# Redesigning a minibinder against a phage Holliday junction resolvase

The surface covered by this binder is mostly loop, and mostly polar. Its centre is a stretch that presents an arginine, a lysine, a leucine and a histidine among several serines, with a loop near the N-terminus and a separate lysine completing the site. It belongs to a Holliday junction resolvase from Caudoviricetes, the tailed phages, and the sequence may represent one domain of the protein.

Target: MYHEFYDKKATDTRSEDAHQVDSIAWLRYKFPTWIVFHVNNEGKKGIGQSVKDQMKGLLKGVPDILIIPDRSQCKYGFIAIELKRAKKSLSHVSDEQKKFLERVNENGGFGALCYGVEQVKVAIEEALK

The starting binder has 89 residues and meets this surface mainly through its second and third helices.

Starting design: SNEFKSLSESERKDVLFEIADSLVDKADKQGSKENIDLLEKIKELIENHSYSADKYEEVKNKLMEALKAGEAVMTKILKETISILKEPN

The two are predicted to dock like this:
């Protein structure tokens, strides 16, 4: 239902944030005409503010990397990448995250779960085929 | 009065995984292979089992205490957490 990119032999133990920084840097360097962004909907909030934010349209499970590619280079109008640590045993994917990726694919985008920055690169290579 | 226990099982697991991920970052900064291995085991147990709301809350409290602990105390807490997760209810 969604694309999954995982290297079973990965030894990289770096944080998800480290992979996020590297992925954004690579995407922006490699694809300067693409819109590459992150939606930060996390922060220390009370329950009242969290409910209010959801009523304003904040959506659970939004992936870490959202991309509007250059349509001259990519057949997909939207790419969503859920980024995790390289090692699957150190990672967890919520139901909301899986569902978001599935809905992206159903709506004609490219939704992918990527275990580490090297798998982000593999996923983009696949999306460009 | 009991907001964590009012969450769904899936939501309770998500909270525990979020805390456990912060602990993985802490264990990685410690250079503690033992704490990393214990956290992998904890994540596996949470992923593959269902627990009572009371047990999810007990585990949440243990993991929160581990966030405040030094390396050796964290190891002790993580081992205790594994014991709790392996107990039948």
């Amino acid at each position: 239902m969604y694309h999954e990119f995982y290297d079973k032999k990965a030894t990289d133990t770096r944080s998800e944030d480290a992979h996020q920084v590297d992925s954004i840097a690579w995407l922006r360097y490699k694809f300067p005409t693409w819109i590459v962004f992150h939606v930060n909907n996390e922060g220390k909030k009370g329950i009242g503010q969290s409910v209010k934010d959801q009523m304003k349209g904040l959506l659970k499970g939004v992936p870490d990397i959202l991309i509007i590619p250059d349509r001259s280079q990519c057949k997909y109008g939207f790419i969503a990448i859920e980024l995790k640590r390289a090692k699957k045993s150190l990672s967890h994917v919520s139901d909301e995250q899986k569902k978001f990726l599935e809905r992206v694919n159903e709506n004609g985008g490219f939704g992918a779960l990527c275990y580490g920055v090297e798998q982000v690169k593999v996923a983009i290579e696949e999306a460009l085929k | 009065s009991n907001e964590f226990k009012s969450l769904s099982e899936s939501e309770r697991k998500d909270v525990l995984f979020e805390i456990a991920d912060s602990l993985v970052d802490k264990a990685d900064k410690q250079g503690s292979k033992e704490n990393i291995d214990l956290l992998e085991k904890i994540k596996e147990l949470i992923e593959n089992h269902s627990y009572s709301a009371d047990k999810y809350e007990e585990v949440k409290n243990k993991l929160m205490e581990a966030l405040k602990a030094g390396e050796a105390v964290m190891t002790k807490i993580l081992k205790e957490t594994i014991s709790i997760l392996k107990e039948p209810n």

Every structure and binding outcome here comes from prediction, and none has been measured. Each trial is made on, and compared with, the best design up to that point, called the reference. Changes always refer to binder residues.

## Trial 1: D28N

D28, on helix 2, hydrogen bonds to the target's T13. With asparagine in its place, predicted affinity rises, and this design becomes the reference.

N28 bonds to the backbone of T13. An amide can donate hydrogen bonds as well as accept them, which may suit an exposed loop better than a carboxylate does. Other contacts shift too: the binder's D25 settles against target S15, D21 comes close to the like-charged target E16, and K43 gains contact with target S89 while losing its bond to the L90 backbone.

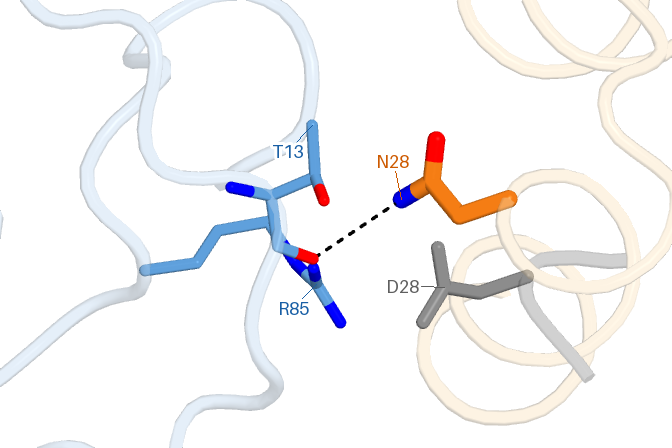
D28N beside target T13 and R85, with the old side chain in gray, the new one in orange and target residues in blue. Dashes in these pictures mark polar contacts in a single prediction; the text goes by what most predictions agree on, which may be fewer bonds.

## Trial 2: E11M

E11, on helix 2, forms a salt bridge with the target's K60. The methionine variant underperforms in silico and is set aside.

The prediction cannot place it reliably on the target. Methionine offers a flexible chain but no charge, so the likely cost is the lost pairing with the lysine.

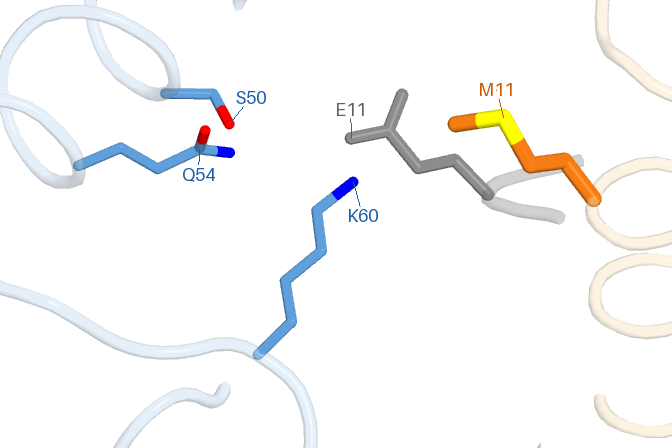
E11M with target S50, Q54 and K60.

## Trial 3: E40M

E40, on helix 3, makes a salt bridge with target K87, hydrogen bonds to S89 and rests against L90. Methionine here is strongly disfavored by the calculation.

No dependable binding mode emerges. The new side chain could in principle lie against the leucine, but it cannot replace the carboxylate's polar interactions, which are probably what hold this part of the loop.

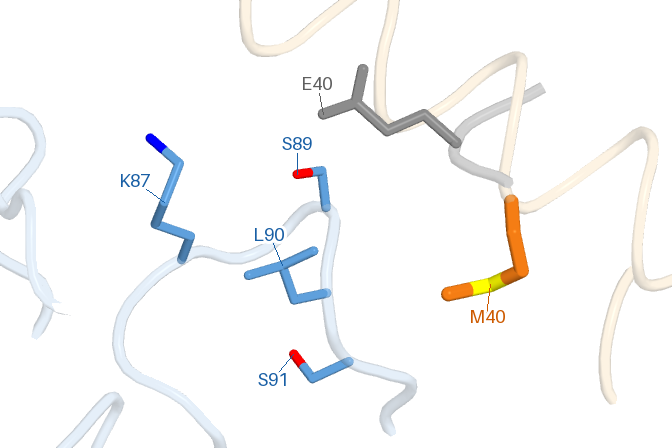
E40M with target K87, S89, L90 and S91.

## Trial 4: K43R/H49G

K43, on helix 3, lies along target S89, L90 and S91 and bonds to the S91 backbone. H49 sits in a binder loop with no lasting contact to the target. The pair is predicted to strengthen binding, and both changes join N28 in the reference.

R43 covers the same residues, now bonding to the backbone of S89, while G49 stays clear of the target. The broad guanidinium group may fit the loop better, or glycine may ease the binder's own turn. This trial cannot tell the two apart.

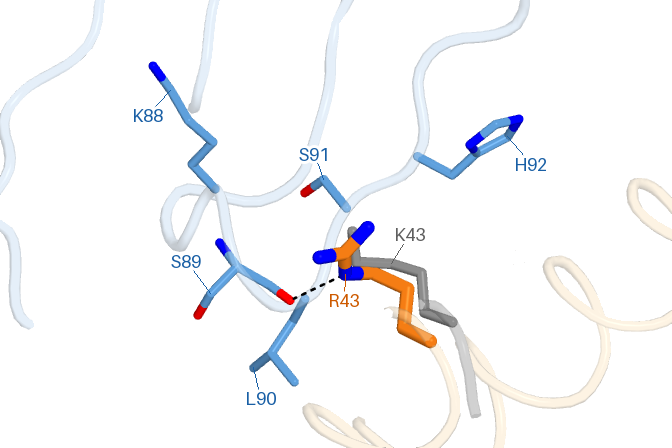
K43R with target K88, S89, L90, S91 and H92.

## Trial 5: R43Q/E47S

R43 lies across target S89 to S91 and bonds to the S89 backbone. A turn further along helix 3, E47 hydrogen bonds to target H92. Predicted affinity falls when both are replaced, so the reference stands.

Q43 finds a hydrogen bond to the L90 backbone but gives up the arginine's packing, and S47 no longer engages the target. Serine is probably too short to reach the histidine, though either change could contribute to the decline.

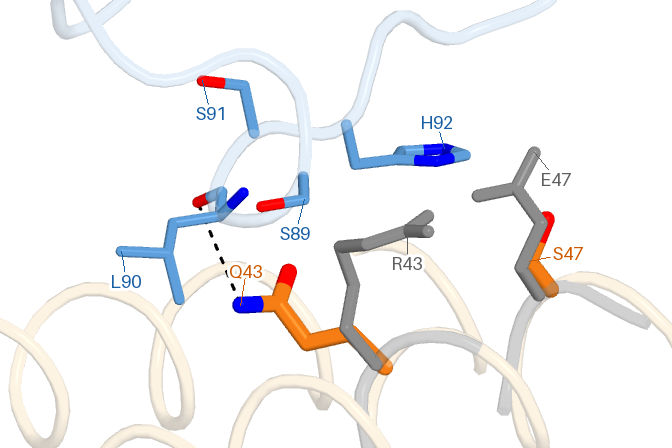
R43Q/E47S with target S89, L90, S91 and H92.

## Trial 6: D21N/E40D

D21, on helix 2, forms a salt bridge with target R85, while E40 engages K87, S89 and L90. Together the changes are computed to be highly unfavorable.

The modelled complex is too uncertain to read contacts from. Both substitutions look conservative, yet asparagine removes the charge facing R85 and aspartate pulls the carboxylate at position 40 back by a methylene. Either could be responsible.

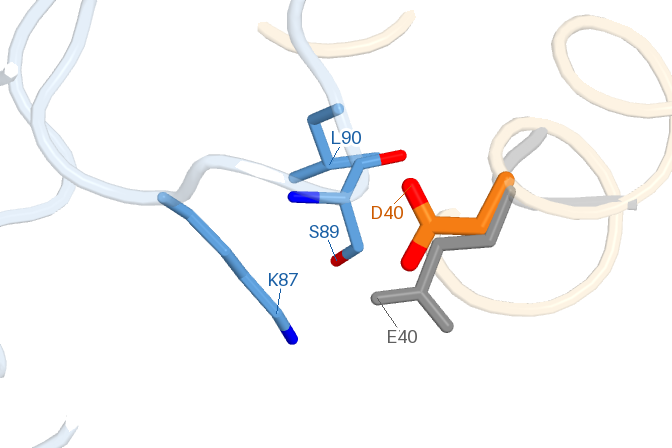
E40D, with the variant overlaid on the reference pose, beside target K87, S89 and L90.

## Trial 7: D25L

D25, on helix 2, also pairs with target R85, and it sits against S15. Leucine is predicted to weaken binding sharply.

The variant has no convincing position on the target. A nonpolar side chain between an arginine and a serine would forfeit the salt bridge and could shield both from water without supplying a polar partner.

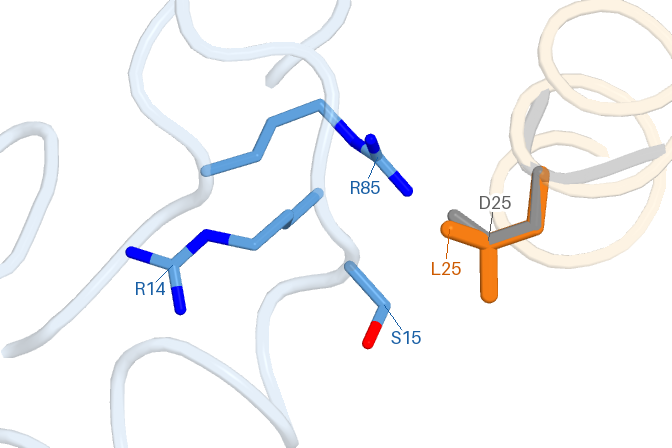
D25L, overlaid on the reference pose, with target R14, S15 and R85.

## Trial 8: F17L

F17, on helix 2, rests against the target's H92. The leucine variant underperforms by a wide margin in silico.

Its docking is unresolved. Leucine keeps the hydrophobic character but is smaller and branched, which suggests that the histidine is better served by a broad, flat ring.

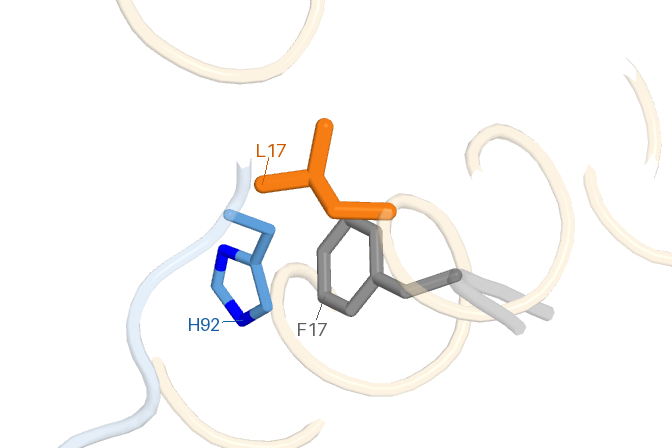
F17L with target H92.

## Trial 9: D14P

D14, on helix 2, only grazes target H92 and S94. With proline there, predicted affinity falls.

P14 makes no persistent contact with the target. So little is lost directly that the contacts hardly explain the result. Proline lacks the backbone NH used in helical hydrogen bonding, and may disturb the segment carrying the binder's E11 and F17.

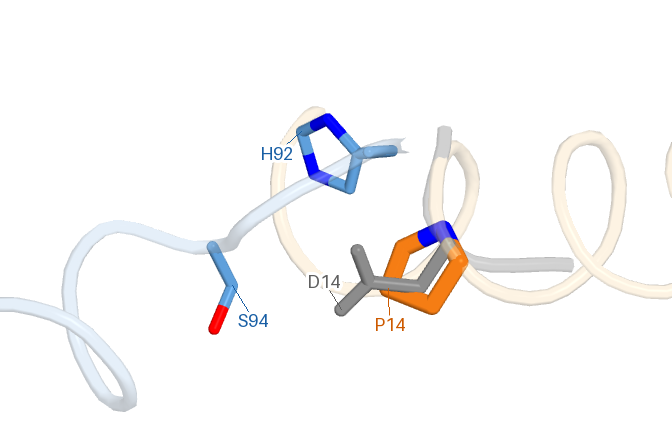
D14P with target H92 and S94.

## Trial 10: D25E/E40H

D25 contacts target S15 and pairs with R85, and E40 pairs with K87 while touching S89 and L90. The calculation heavily disfavors this combination.

It yields no trustworthy complex. Glutamate keeps the charge at position 25 but extends it, whereas histidine at 40 is a largely neutral partner for a lysine. The earlier loss with E40M makes the histidine a plausible cause, but D25E is not tested alone.

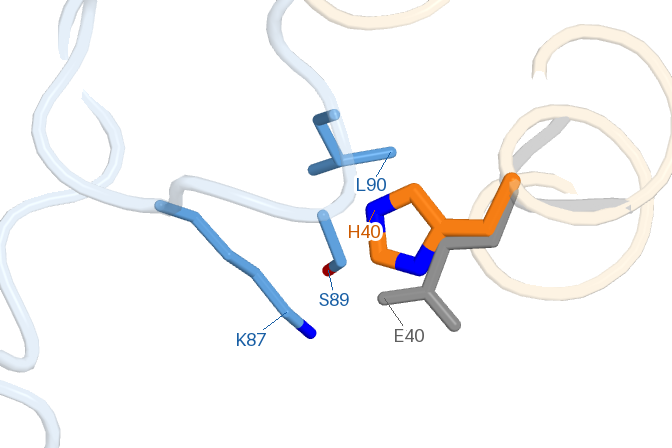
E40H, with the variant overlaid on the reference pose, beside target K87, S89 and L90.

## Trial 11: E3F/E40Y

E3, on helix 1, brushes the target's K45 and G46, and E40 has its salt bridge to K87 and its contacts with S89 and L90. Predicted affinity drops steeply with the two aromatic residues.

Again the binder cannot be positioned with any certainty. Tyrosine removes the charge facing K87 and adds considerable bulk. That seems a likelier cause than the peripheral E3F, although the changes are not separated.

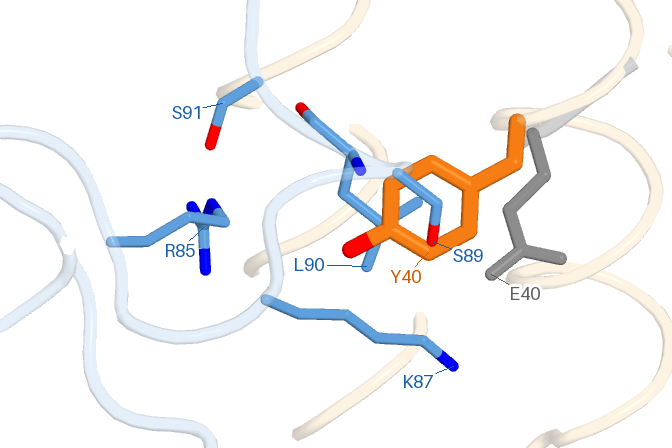
E40Y, with the variant overlaid on the reference pose, beside target R85, K87, S89, L90 and S91.

## Trial 12: S6E/E11F

S6, on helix 1, makes glancing contact with target I47, and E11 pairs with target K60. The double change is computed to be unfavorable and is not kept.

Neither E6 nor F11 holds a contact with the target. As with E11M, a hydrophobic residue replaces the lysine's acidic partner, which points to the salt bridge without excluding a cost from S6E.

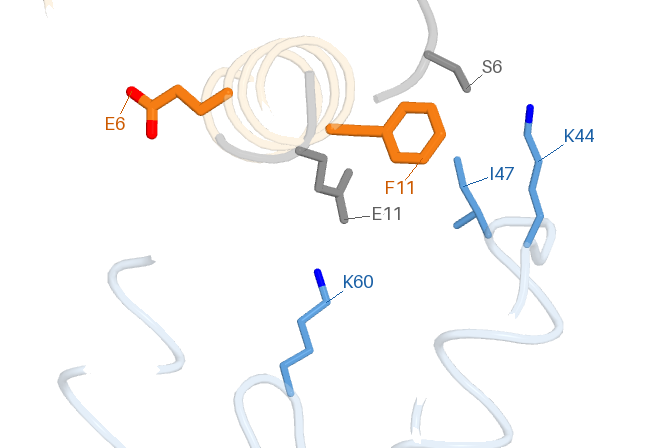
S6E/E11F with target K44, I47 and K60.

## Trial 13: R43T

R43 bonds to the backbone of target S89 and lies along S89, L90 and S91. Threonine leaves predicted affinity essentially unchanged, and the reference keeps its arginine.

T43 only skims S89 and S91. Since so much contact can go at no apparent cost, the arginine's charge and hydrogen bond seem to bring little net benefit. Their value may be offset by the cost of ordering a long side chain and stripping away its water.

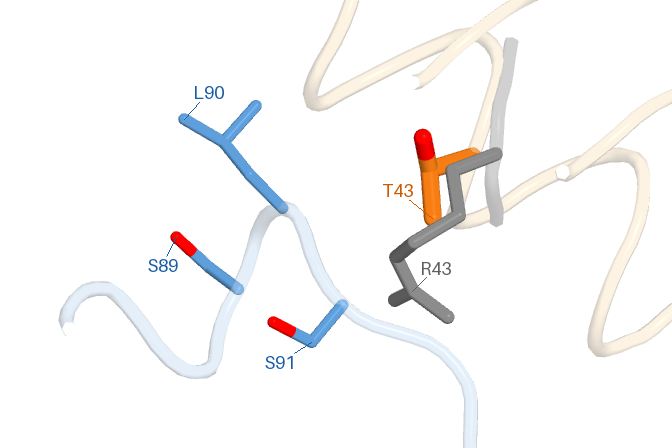
R43T with target S89, L90 and S91.

## Trial 14: E47R

E47, on helix 3, hydrogen bonds to target H92. Reversing its charge is predicted to weaken binding severely.

The calculation finds no well-defined arrangement for the pair. Glutamate can accept a hydrogen bond from the histidine ring, whereas arginine is a donor and brings positive charge toward an already basic loop. This also supports a role for E47S in the decline of trial 5.

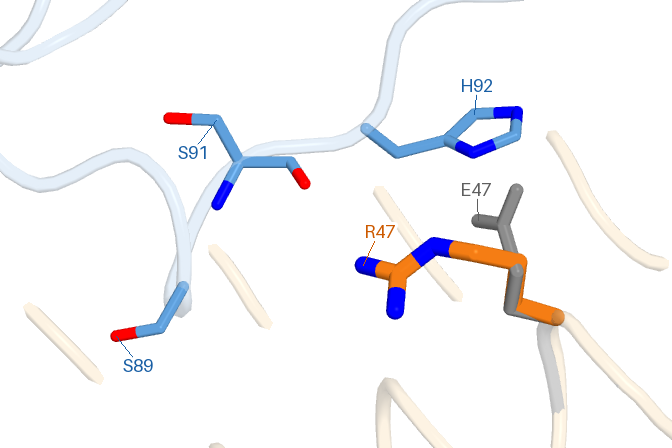
E47R, overlaid on the reference pose, with target S89, S91 and H92.

## Trial 15: V24Y

V24, on helix 2, is tucked against target R85 and L90. The tyrosine variant is strongly disfavored in the calculation.

No reliable interface is predicted. Valine sits between the binder's D21 and D25, both partners of R85, and a large ring there would probably push the helix away from the arginine and the leucine.

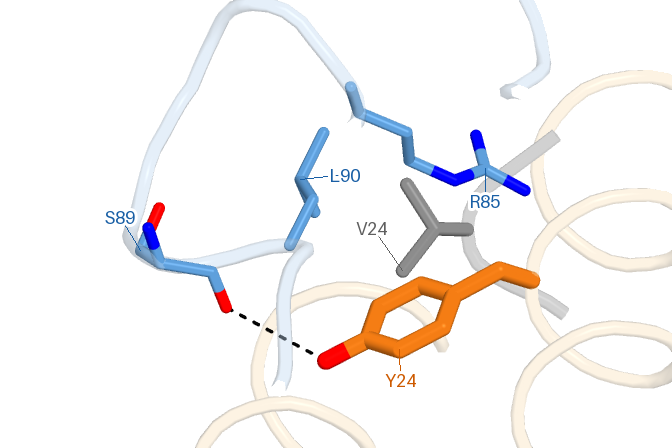
V24Y with target R85, S89 and L90.

## Trial 16: R43P

R43 runs alongside target S89 to S91, with a hydrogen bond to the S89 backbone. The proline variant underperforms the reference in silico.

P43 touches only L90, and the effects spread. The binder loses the contacts of E11 with target K60, D25 with S15 and I36 with L90, although N28 gains a hydrogen bond to T13. Because threonine is tolerated here, a short side chain is unlikely to be the problem. More probably, proline distorts helix 3 and shifts how the binder sits.

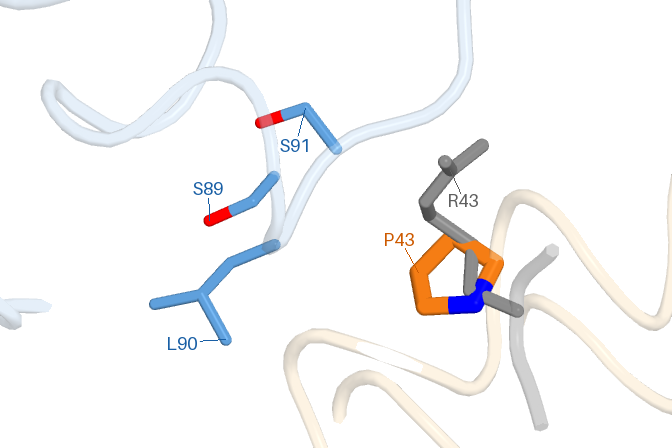
R43P with target S89, L90 and S91.

## Trial 17: F17T

F17 sets its ring against target H92. On substituting threonine, predicted affinity falls a long way.

The variant's placement is uncertain. Threonine is small and partly polar, and would cover little of the histidine. Taken with F17L, this suggests that the position needs the size or flatness of an aromatic ring.

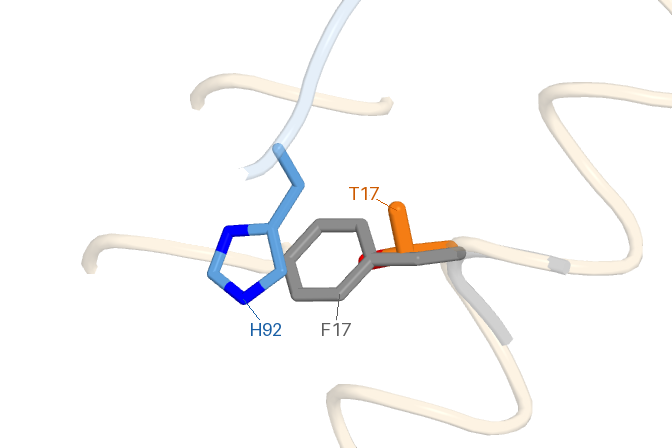
F17T, overlaid on the reference pose, with target H92.

## Trial 18: E40M

E40 still contacts target K87, S89 and L90, and methionine is now tried in a reference carrying R43 and G49. The change is computed to be very unfavorable, as it is in trial 3.

Once more there is no credible docking. The neighbouring arginine evidently does not compensate, consistent with the target's lysine and serine needing a carboxylate opposite them.

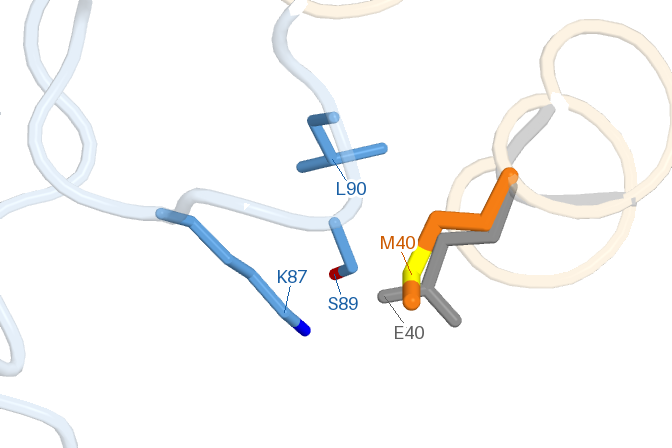
E40M, overlaid on the reference pose, with target K87, S89 and L90.

## Trial 19: R43F

R43 covers target S89, L90 and S91 and hydrogen bonds to the S89 backbone. Phenylalanine is predicted to strengthen binding greatly, and this design becomes the reference.

F43 lies against L90 and S91 and gives up the hydrogen bond, which R43T has already suggested is dispensable. A rigid nonpolar ring can probably cover the leucine with less cost in flexibility and desolvation than a charged chain. Unlike proline, it also leaves the helical backbone free to bond normally.

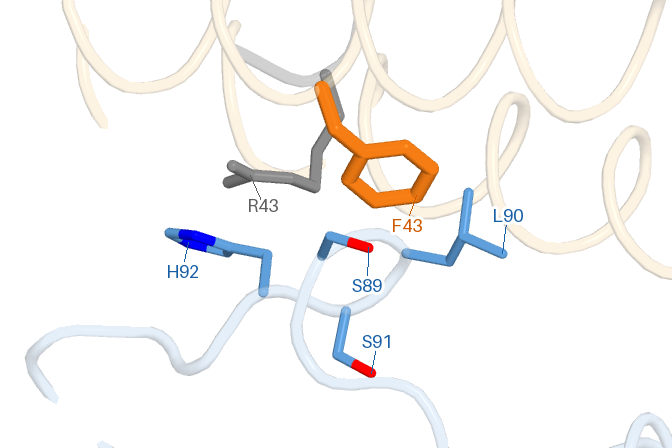
R43F with target S89, L90, S91 and H92.

## What the target wants from a binder

The best design overall is that of trial 19, which differs from the start by D28N/K43F/H49G. It far outperforms the starting design in silico, and its interface is predicted with confidence.

Final design: SNEFKSLSESERKDVLFEIADSLVDKANKQGSKENIDLLEKIFELIENGSYSADKYEEVKNKLMEALKAGEAVMTKILKETISILKEPN

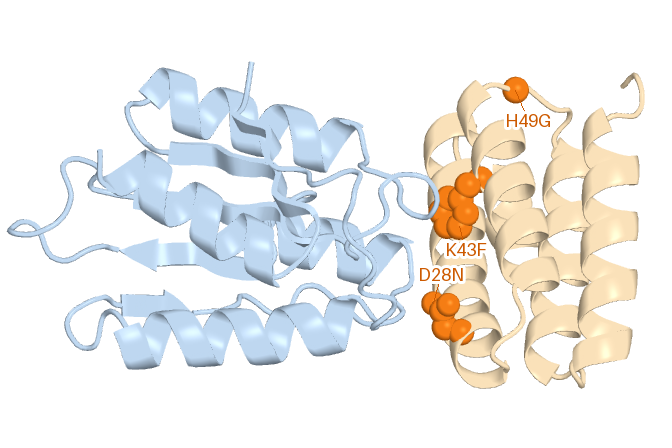
The final complex, with the target in pale blue, the binder in pale orange and side chains that differ from the start as orange spheres.

The predictions favor acidic side chains opposite the target's basic ones: E40 for K87 and S89, D25 and D21 for R85, and E11 for K60, along with E47 as a hydrogen-bonding partner for H92. Every variant that alters one of these is disfavored, although D21 is changed only together with E40. Near target T13, the calculation prefers the neutral amide of N28 to an acid.

Among these polar contacts, the predictions favor nonpolar side chains of particular shapes. Target H92 is best matched by the ring of F17. Target L90 is surrounded by the binder's compact V24, I36 and the aromatic F43, whose introduction gives the largest computed gain. G49 is carried along, but its own contribution is unknown.

The changes to avoid, on these predictions, are hydrophobic replacements for the salt-bridging acids, a positive charge at 47, a bulky ring at 24, a smaller side chain at 17, and proline in the interface helices.